How can a binder grip a surface where nonpolar patches lie among charges of both signs? That is the problem at this largely helical site on the DUF2383 domain-containing protein from Planctobacterium marinum, where covering leucine and tyrosine side chains also means accommodating their acidic and basic neighbours. All structures and binding effects described here are inferred by computation, not observed in experiments.

Target sequence: MNESISNKAEYIFVQRLQEVCKHLSSFYSNAAAHASTYMLRTHMQAFNSVMREAVESLLPFQSNRLKLSEQNNDALCKVESAYKEQQSQLSQLPTTAWVMDSNKRLREFLALLRKLTQAQEDKLLRYVLSDITAQLQLKHDQLLEKLNRQQDRFPASVN

Starting minibinder, 85 residues: MKKKLSEEEKREKEREILYLDKIIKKRFFEDKKRTELKEIVRYFREFLELQNDKEEQKEVIDLWKKVFKKHGLYEIFLELLEINK

Predicted structure:
Amino acid sequence: MNESISNKAEYIFVQRLQEVCKHLSSFYSNAAAHASTYMLRTHMQAFNSVMREAVESLLPFQSNRLKLSEQNNDALCKVESAYKEQQSQLSQLPTTAWVMDSNKRLREFLALLRKLTQAQEDKLLRYVLSDITAQLQLKHDQLLEKLNRQQDRFPASVN
Amino acid sequence: MKKKLSEEEKREKEREILYLDKIIKKRFFEDKKRTELKEIVRYFREFLELQNDKEEQKEVIDLWKKVFKKHGLYEIFLELLEINK
């Protein structure tokens, strides 16, 4: 038995996705605690709620042996690692900086979710993933809209 | 020689309808908050675009129609479709 265990280890798609969602839930819970405004706290709590619901809604599929390709697992690992790194920086960065970073990381996660969702042949799993993805996208759009309204009133230096 | 759905296939369809009904209820009917139409439109659009192909999208639209009609909201569903053009 050698280090190719990770190459021969099968990444079970549903279980791996649930693990990633749990880490994102932890990030958004901590982000809510560090939010400087009620508006930001409410949105971070909404993202956390979507992640927790995602873990729960995937429970019926835990025995599904659908495998996650190495490429897709690497992509999930990148998203997961980025959120973990950012979580350690929440108390040290200004609100503007970590909100912008988290928005970028969420766009990356959403892009990956879309790819994974569209690849699913199991309709029930695809519907659950579609719901998770659509909810997360809607909450992201709502935050962006509110941030843009604040920026329009006080267009801080574009440069 | 058209084949009717087997009993197993009928049960699978019923499960699909029940799951989609559960999802829609959770998002739009059970939280006691009014969801703005524009939010429903955006959610619906995203959900549809995540299906595999046009036939799956049509099936989802038909299921959404049935669910909205069941809840007495068929006119709202027709408005949803018109806005998405």
């Amino acid at each position: 038995m050698n280090e190719s265990i990770s190459n021969k280890a099968e990444y079970i798609f549903v279980q791996r996705l649930q693990e990633v969602c749990k880490h994102l839930s932890s990030f958004y819970s901590n982000a809510a605690a560090h939010a400087s405004t009620y508006m930001l706290r409410t949105h971070m709590q909404a993202f956390n709620s979507v992640m927790r619901e995602a873990v729960e809604s995937l429970l019926p599929f835990q025995s599904n042996r659908l495998k996650l390709s190495e490429q897709n697992n690497d992509a999930l690992c990148k998203v997961e690692s980025a959120y973990k790194e950012q979580q350690s920086q929440l108390s040290q960065l200004p609100t503007t900086a970590w909100v912008m970073d988290s928005n970028k990381r969420l766009r990356e996660f959403l892009a990956l979710l879309r790819k994974l969702t569209q690849a699913q042949e199991d309709k029930l799993l695809r519907y659950v993933l579609s719901d998770i993805t659509a909810q997360l996208q809607l909450k992201h759009d709502q935050l962006l809209e509110k941030l843009n309204r604040q920026q329009d009133r006080f267009p801080a230096s574009v440069n | 020689m058209k084949k009717k759905l087997s009993e197993e296939e009928k049960r699978e369809k019923e499960r699909e309808i029940l799951y989609l009904d559960k999802i829609i209820k959770k998002r739009f009917f059970e939280d006691k908050k009014r969801t703005e139409l524009k939010e429903i439109v955006r959610y619906f659009r995203e959900f549809l675009e995540l299906q595999n192909d046009k036939e799956e999208q049509k099936e989802v639209i038909d299921l959404w129609k049935k669910v909205f009609k069941k809840h007495g909201l068929y006119e709202i569903f027709l408005e949803l479709l018109e806005i998405n053009k």

Each variant is made from, and compared with, the parent, meaning the best design so far. Residues belong to the binder unless marked as the target's.

## Variant 1

Problem: Glu46 forms a salt bridge with target Arg114, Leu50 lies against target Arg114, Thr117, Ser130 and Thr133, and Asn52 meets target Arg126. What follows from arginine in place of both Glu46 and Leu50, with aspartate in place of Asn52?

Solution: Predicted affinity decreases sharply, and no reliable bound arrangement emerges. Added positive charge near target Arg114 may be responsible.

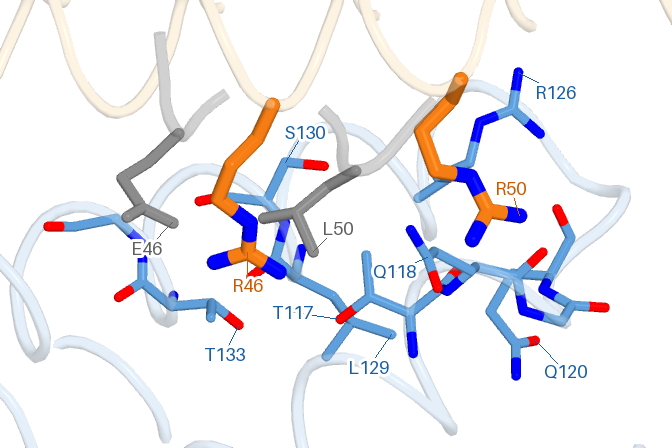
Arginines at 46 and 50, overlaid on the parent's pose near target Thr117, Ser130 and Thr133, with old side chains gray, new ones orange and target residues blue. Dashes in these pictures mark polar contacts in a single prediction; a bond that most other predictions lack is treated as absent in the text.

## Variant 2

Problem: On helix 2, Tyr43 hydrogen-bonds to target Asp131, Phe47 covers target Tyr127, and Leu50 meets target Arg114. What about arginine in place of Tyr43, valine in place of Phe47 and lysine in place of Leu50?

Solution: The combination is predicted to diminish binding greatly, leaving the binder's placement uncertain. Stripping aromatic and nonpolar bulk from successive helical turns probably dismantles the packing surface.

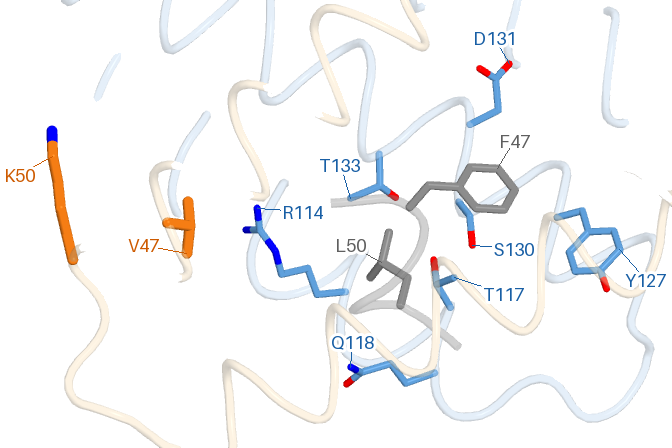
Lys50 and Val47 on the parent's pose, with target Arg114, Tyr127 and Ser130.

## Variant 3

Problem: Glu46 pairs with target Arg114, while Phe47 and Leu50 flank target Ser130. How does the binder fare with phenylalanine in place of Glu46, glutamate in place of Phe47 and methionine in place of Leu50?

Solution: Computed affinity decreases steeply. Phe46 finds packing, but Met50 loses target Ser130 and Thr133. Glu47 hydrogen-bonds to target Ser130 yet abandons target Tyr127 and Asp131. A carboxylate is probably a poor substitute for a ring beside that aspartate.

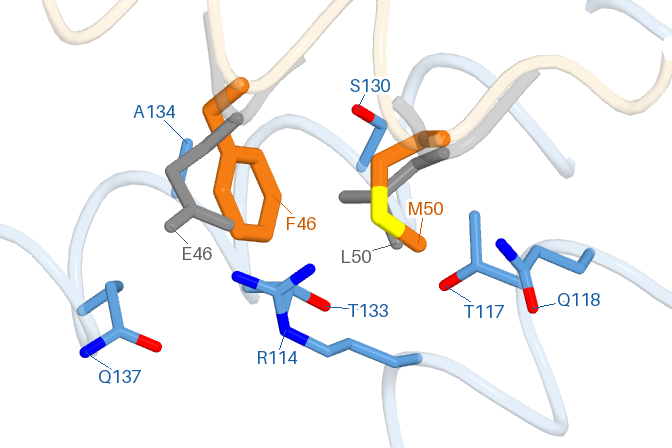
Met50 and Phe46 with target Arg114, Thr117, Thr133 and Gln137.

## Variant 4

Problem: Ile23 touches target Asp131, Ile40 has no lasting target contact, and loop residue Asn52 meets target Arg126. What comes of valine in place of both isoleucines and arginine in place of Asn52?

Solution: Predicted affinity is essentially unchanged, so the starting design remains the parent. Val23 keeps the same contact. Arg52 adds packing on target Gln118, perhaps offset by its proximity to positively charged target Arg126.

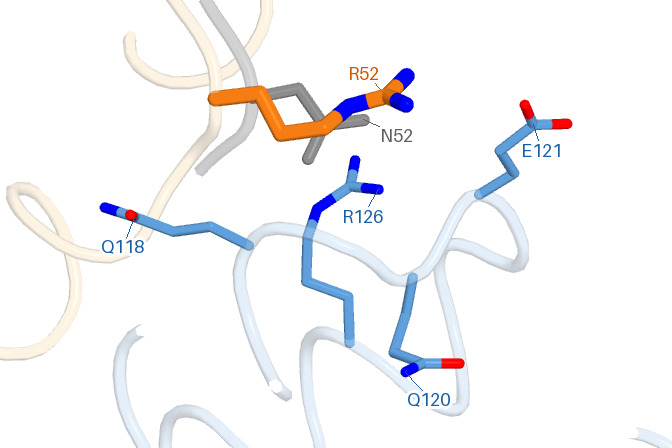
Arg52 with target Gln118, Glu121 and Arg126.

## Variant 5

Problem: Lys13 sits near target Lys123, Ile23 touches target Asp131, and Arg42 bridges to target Asp141. What happens with phenylalanine in place of Lys13, valine in place of Ile23 and glutamine in place of Arg42?

Solution: Modelled affinity decreases greatly, with no dependable complex to inspect. Val23 is tolerated in variant 4, which casts suspicion on the other mutations or the combination, but the contacts do not explain the loss.

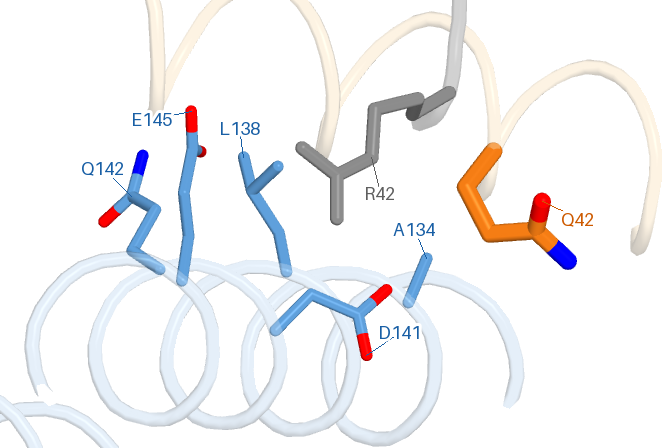
Gln42 on the parent's pose, with target Leu138, Asp141 and Glu145.

## Variant 6

Problem: Arg27 bridges to target Glu53 and Asp131, Leu50 rests on target Thr117, and Gln51 hydrogen-bonds to target Arg126 and Ser130. What about methionine in place of Arg27, isoleucine in place of Leu50 and lysine in place of Gln51?

Solution: These mutations are predicted to diminish binding severely, and the binder cannot be placed reliably. Methionine cannot form salt bridges, and lysine may repel target Arg126, though neither effect is isolated.

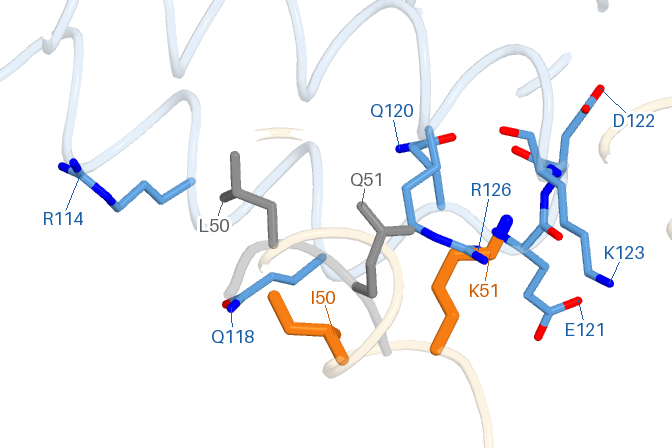
Ile50 and Lys51 on the parent's pose, with target Arg114, Gln118 and Arg126.

## Variant 7

Problem: On helix 1, Glu16 lies against target Lys123, Leu124 and Tyr127, while loop residue Asn52 meets target Arg126. What do leucine in place of Glu16 and arginine in place of Asn52 do?

Solution: The pair is predicted to boost binding, and both mutations carry forward. Leu16 keeps the same neighbours, while Arg52 touches target Glu121 and Arg126. Elsewhere, Arg27 gains a hydrogen bond to target Gln135, and Lys13 no longer lies close to target Lys123. Leucine plausibly suits its largely nonpolar surroundings better than glutamate, although it is not tested alone.

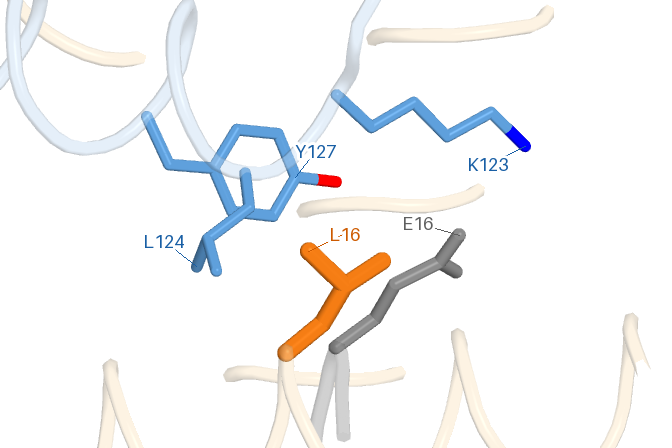
Leu16 with target Lys123, Leu124 and Tyr127.

## Variant 8

Problem: Ile23 touches target Asp131, Val41 lacks a steady target partner, and Glu46 contacts target Arg114, Ala134 and Gln137. What follows from valine in place of Ile23, leucine in place of Val41 and threonine in place of Glu46?

Solution: Predicted binding holds level, and the parent stays. Val23 retains its contact, while Thr46 reaches only target Ala134. Glu49 takes over the salt bridge to target Arg114, which may compensate.

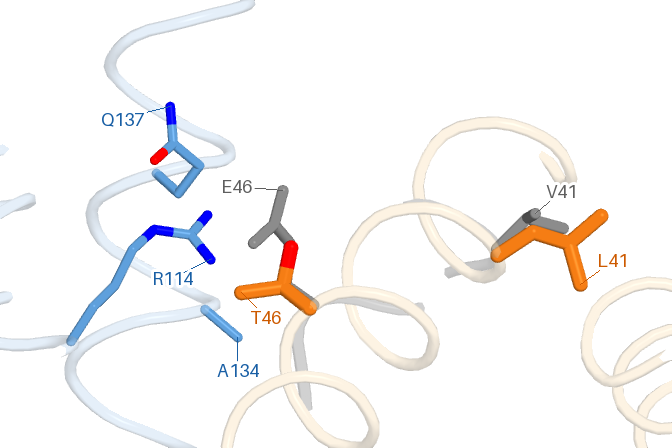
Thr46 and Leu41, shown with target Arg114, Ala134 and Gln137.

## Variant 9

Problem: On helix 3, Glu56 bridges to target Arg126, whereas neighbouring Gln57 and helix 4's Leu73 make no lasting target contact. What about aspartate in place of Glu56, lysine in place of Gln57 and histidine in place of Leu73?

Solution: Predicted affinity increases, and all three mutations join the parent. Asp56 preserves the bridge, while Lys57 and His73 remain without steady target partners. A shorter acid might pair at less cost in flexibility, but the contacts do not account for the gain.

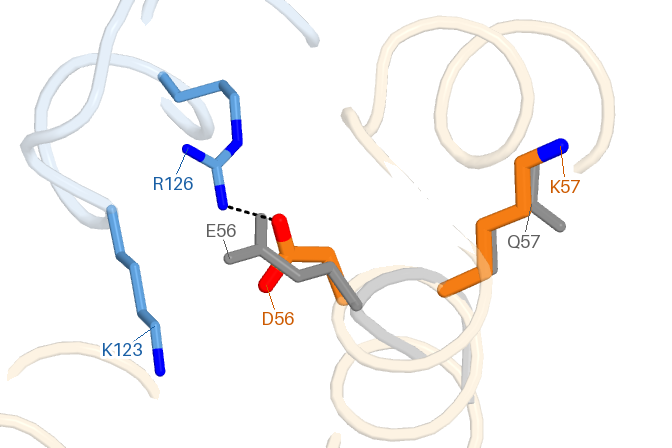
Asp56 and Lys57, shown with target Lys123 and Arg126.

## Variant 10

Problem: Arg42 now pairs with target Glu145 and rests on target Leu138, while Glu46 pairs with target Arg114. What happens with glycine in place of Arg42 and isoleucine in place of Glu46?

Solution: Computed affinity barely moves, and neither mutation is kept. Gly42 only grazes target Leu138, but Ile46 and Tyr43 now pack there, and Glu49 bridges to target Arg114. These contacts may balance the lost salt bridges.

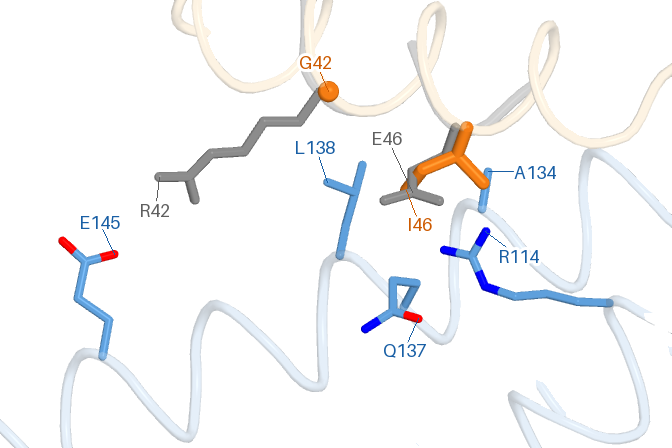
Ile46 and Gly42 with target Arg114, Leu138 and Glu145.

## Variant 11

Problem: Lys26 and Arg27 pair with target Glu53, Arg27 also with target Asp131, and Phe47 covers target Tyr127. What comes of glutamine in place of both Lys26 and Phe47, with lysine in place of Arg27?

Solution: A large decrease in affinity is predicted. Those salt bridges vanish, Gln47 touches only target Ser130, and Gln51 loses its hydrogen bonds. Lysine's charge apparently cannot replace arginine's reach and geometry, though the other mutations may share the blame.

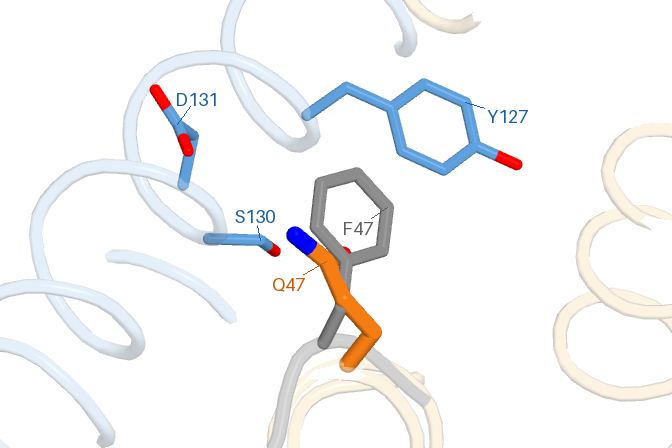
Gln47 with target Tyr127, Ser130 and Asp131.

## Variant 12

Problem: Ile23, Lys26 and Arg27 face the acidic patch of target Glu53 and Asp131. What about leucine in place of Ile23, methionine in place of Lys26 and glutamine in place of Arg27?

Solution: Predicted affinity decreases sharply. Leu23 still meets target Asp131, but Met26 disengages and Gln27 only brushes the surface. With Phe47 retained here, the missing salt bridges are the likeliest cause.

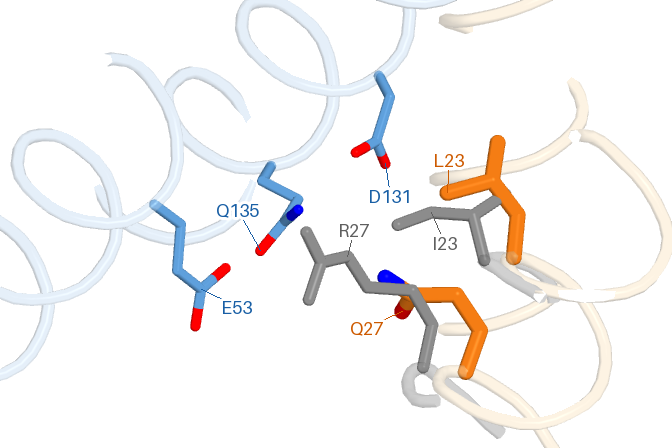
Gln27 and Leu23 with target Glu53, Asp131 and Gln135.

## Variant 13

Problem: Arg27 engages the acidic patch, Glu59 bridges to target Lys123, and Leu63 grazes target Tyr127. What follows from alanine in place of Arg27, arginine in place of Glu59 and tyrosine in place of Leu63?

Solution: The set is predicted to diminish binding greatly and yields no trustworthy complex. Losing Arg27 probably matters, and Arg59 may also repel target Lys123.

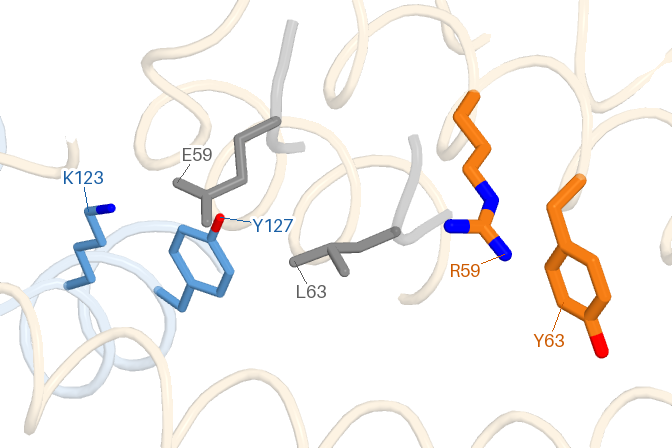
Arg59 and Tyr63 on the parent's pose, with target Lys123 and Tyr127.

## Variant 14

Problem: Arg15 brushes target Leu124, while Glu30 and Glu75 have no steady target partners. What happens with lysine in place of Arg15 and aspartate in place of both glutamates?

Solution: Modelled affinity is about the same, and the parent stands. Lys15 makes the same glancing contact, and neither aspartate engages. Charge-preserving swaps at the periphery seem to matter little.

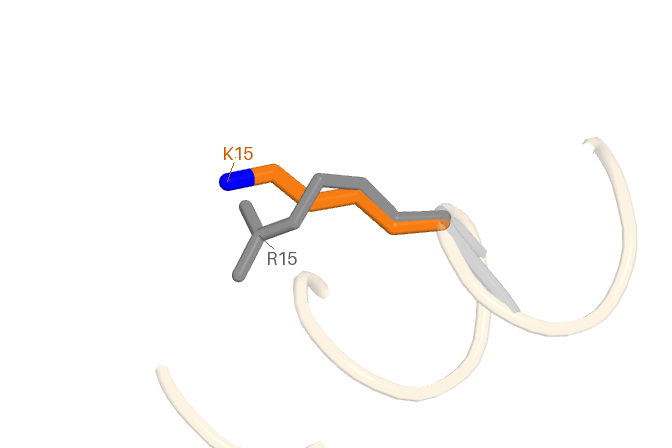
Lysine in place of Arg15, with no target residue near enough to draw.

## Variant 15

Problem: Glu46 contacts target Arg114, Ala134 and Gln137, while Ile83 lies outside the interface. What about isoleucine in place of Glu46 and leucine in place of Ile83?

Solution: No appreciable change in binding is predicted, so neither is adopted. Ile46 rests on target Ala134, Gln137 and Leu138, and Glu49 again pairs with target Arg114. The charge at 46 thus appears replaceable.

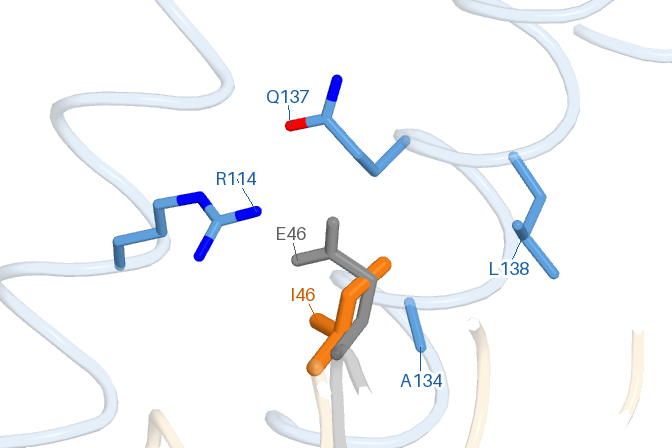
Ile46 with target Arg114, Ala134, Gln137 and Leu138.

## Variant 16

Problem: Ile23 touches target Asp131, Glu46 pairs with target Arg114, and Glu59 with target Lys123. What comes of valine in place of Ile23, isoleucine in place of Glu46 and methionine in place of Glu59?

Solution: Predicted affinity stays level, and the parent is retained. Each new side chain keeps its predecessor's packing, and Glu49 picks up target Arg114. Met59 meets target Lys123 without a salt bridge, suggesting that pairing is dispensable.

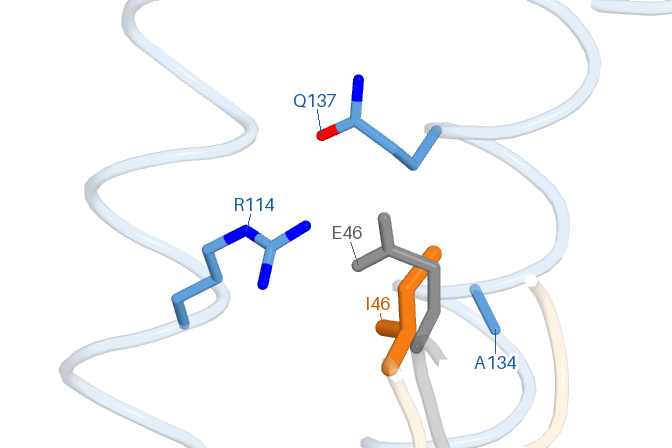
Ile46 with target Arg114, Ala134 and Gln137.

## Variant 17

Problem: Glu12 grazes target Lys123, Arg42 pairs with target Glu145, and Glu49 has a backbone hydrogen bond with target Gln118. What about aspartate in place of Glu12, glutamate in place of Arg42 and methionine in place of Glu49?

Solution: Computed binding is little altered, and none carries forward. Asp12 loses contact, Glu42 stays on target Leu138 despite nearby target Asp141, and Met49 preserves the backbone bond. The surviving contacts probably depend little on side-chain charge.

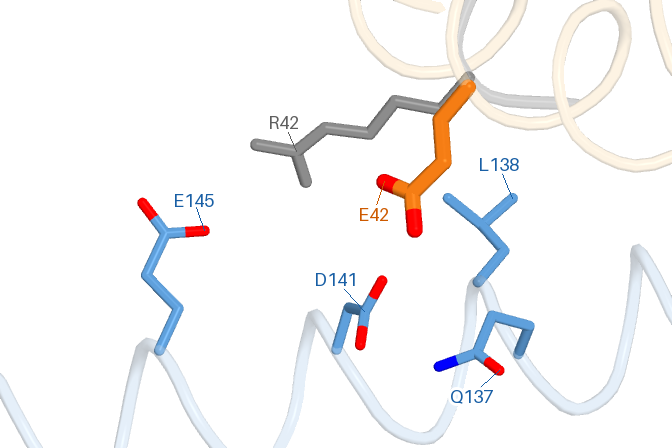
Glu42 with target Leu138, Asp141 and Glu145.

## The resulting design

The best design is variant 9, with predicted binding far better than the start's. It carries Leu16 and Arg52 from variant 7, plus Asp56, Lys57 and His73.

Final sequence: MKKKLSEEEKREKERLILYLDKIIKKRFFEDKKRTELKEIVRYFREFLELQRDKEDKKEVIDLWKKVFKKHGHYEIFLELLEINK

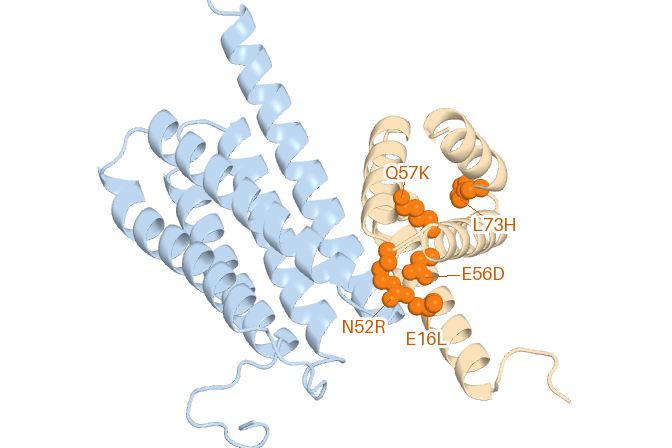
The final complex, with the target pale blue, the binder pale orange and side chains that differ from the start as orange spheres.

## What this target wants

The predictions favor positive charge at Lys26 and especially Arg27, facing the acidic patch of target Glu53 and Asp131. On helix 2 they favor aromatic Tyr43 and Phe47 and nonpolar Leu50, followed by Gln51 hydrogen-bonding to target Arg126 and Ser130. Leucine at 16, against target Leu124 and Tyr127, and a short acid at 56, beside target Arg126, accompany the predicted gains. All these preferences are inferred from mutations made in groups.

Position 42 tolerates glycine or glutamate, while 23 accepts valine, 46 threonine or isoleucine, and 59 methionine. The predictions argue against removing Arg27, making 47 polar, or introducing positive charge at 46, 50, 51 or 59, where the target already presents arginine or lysine.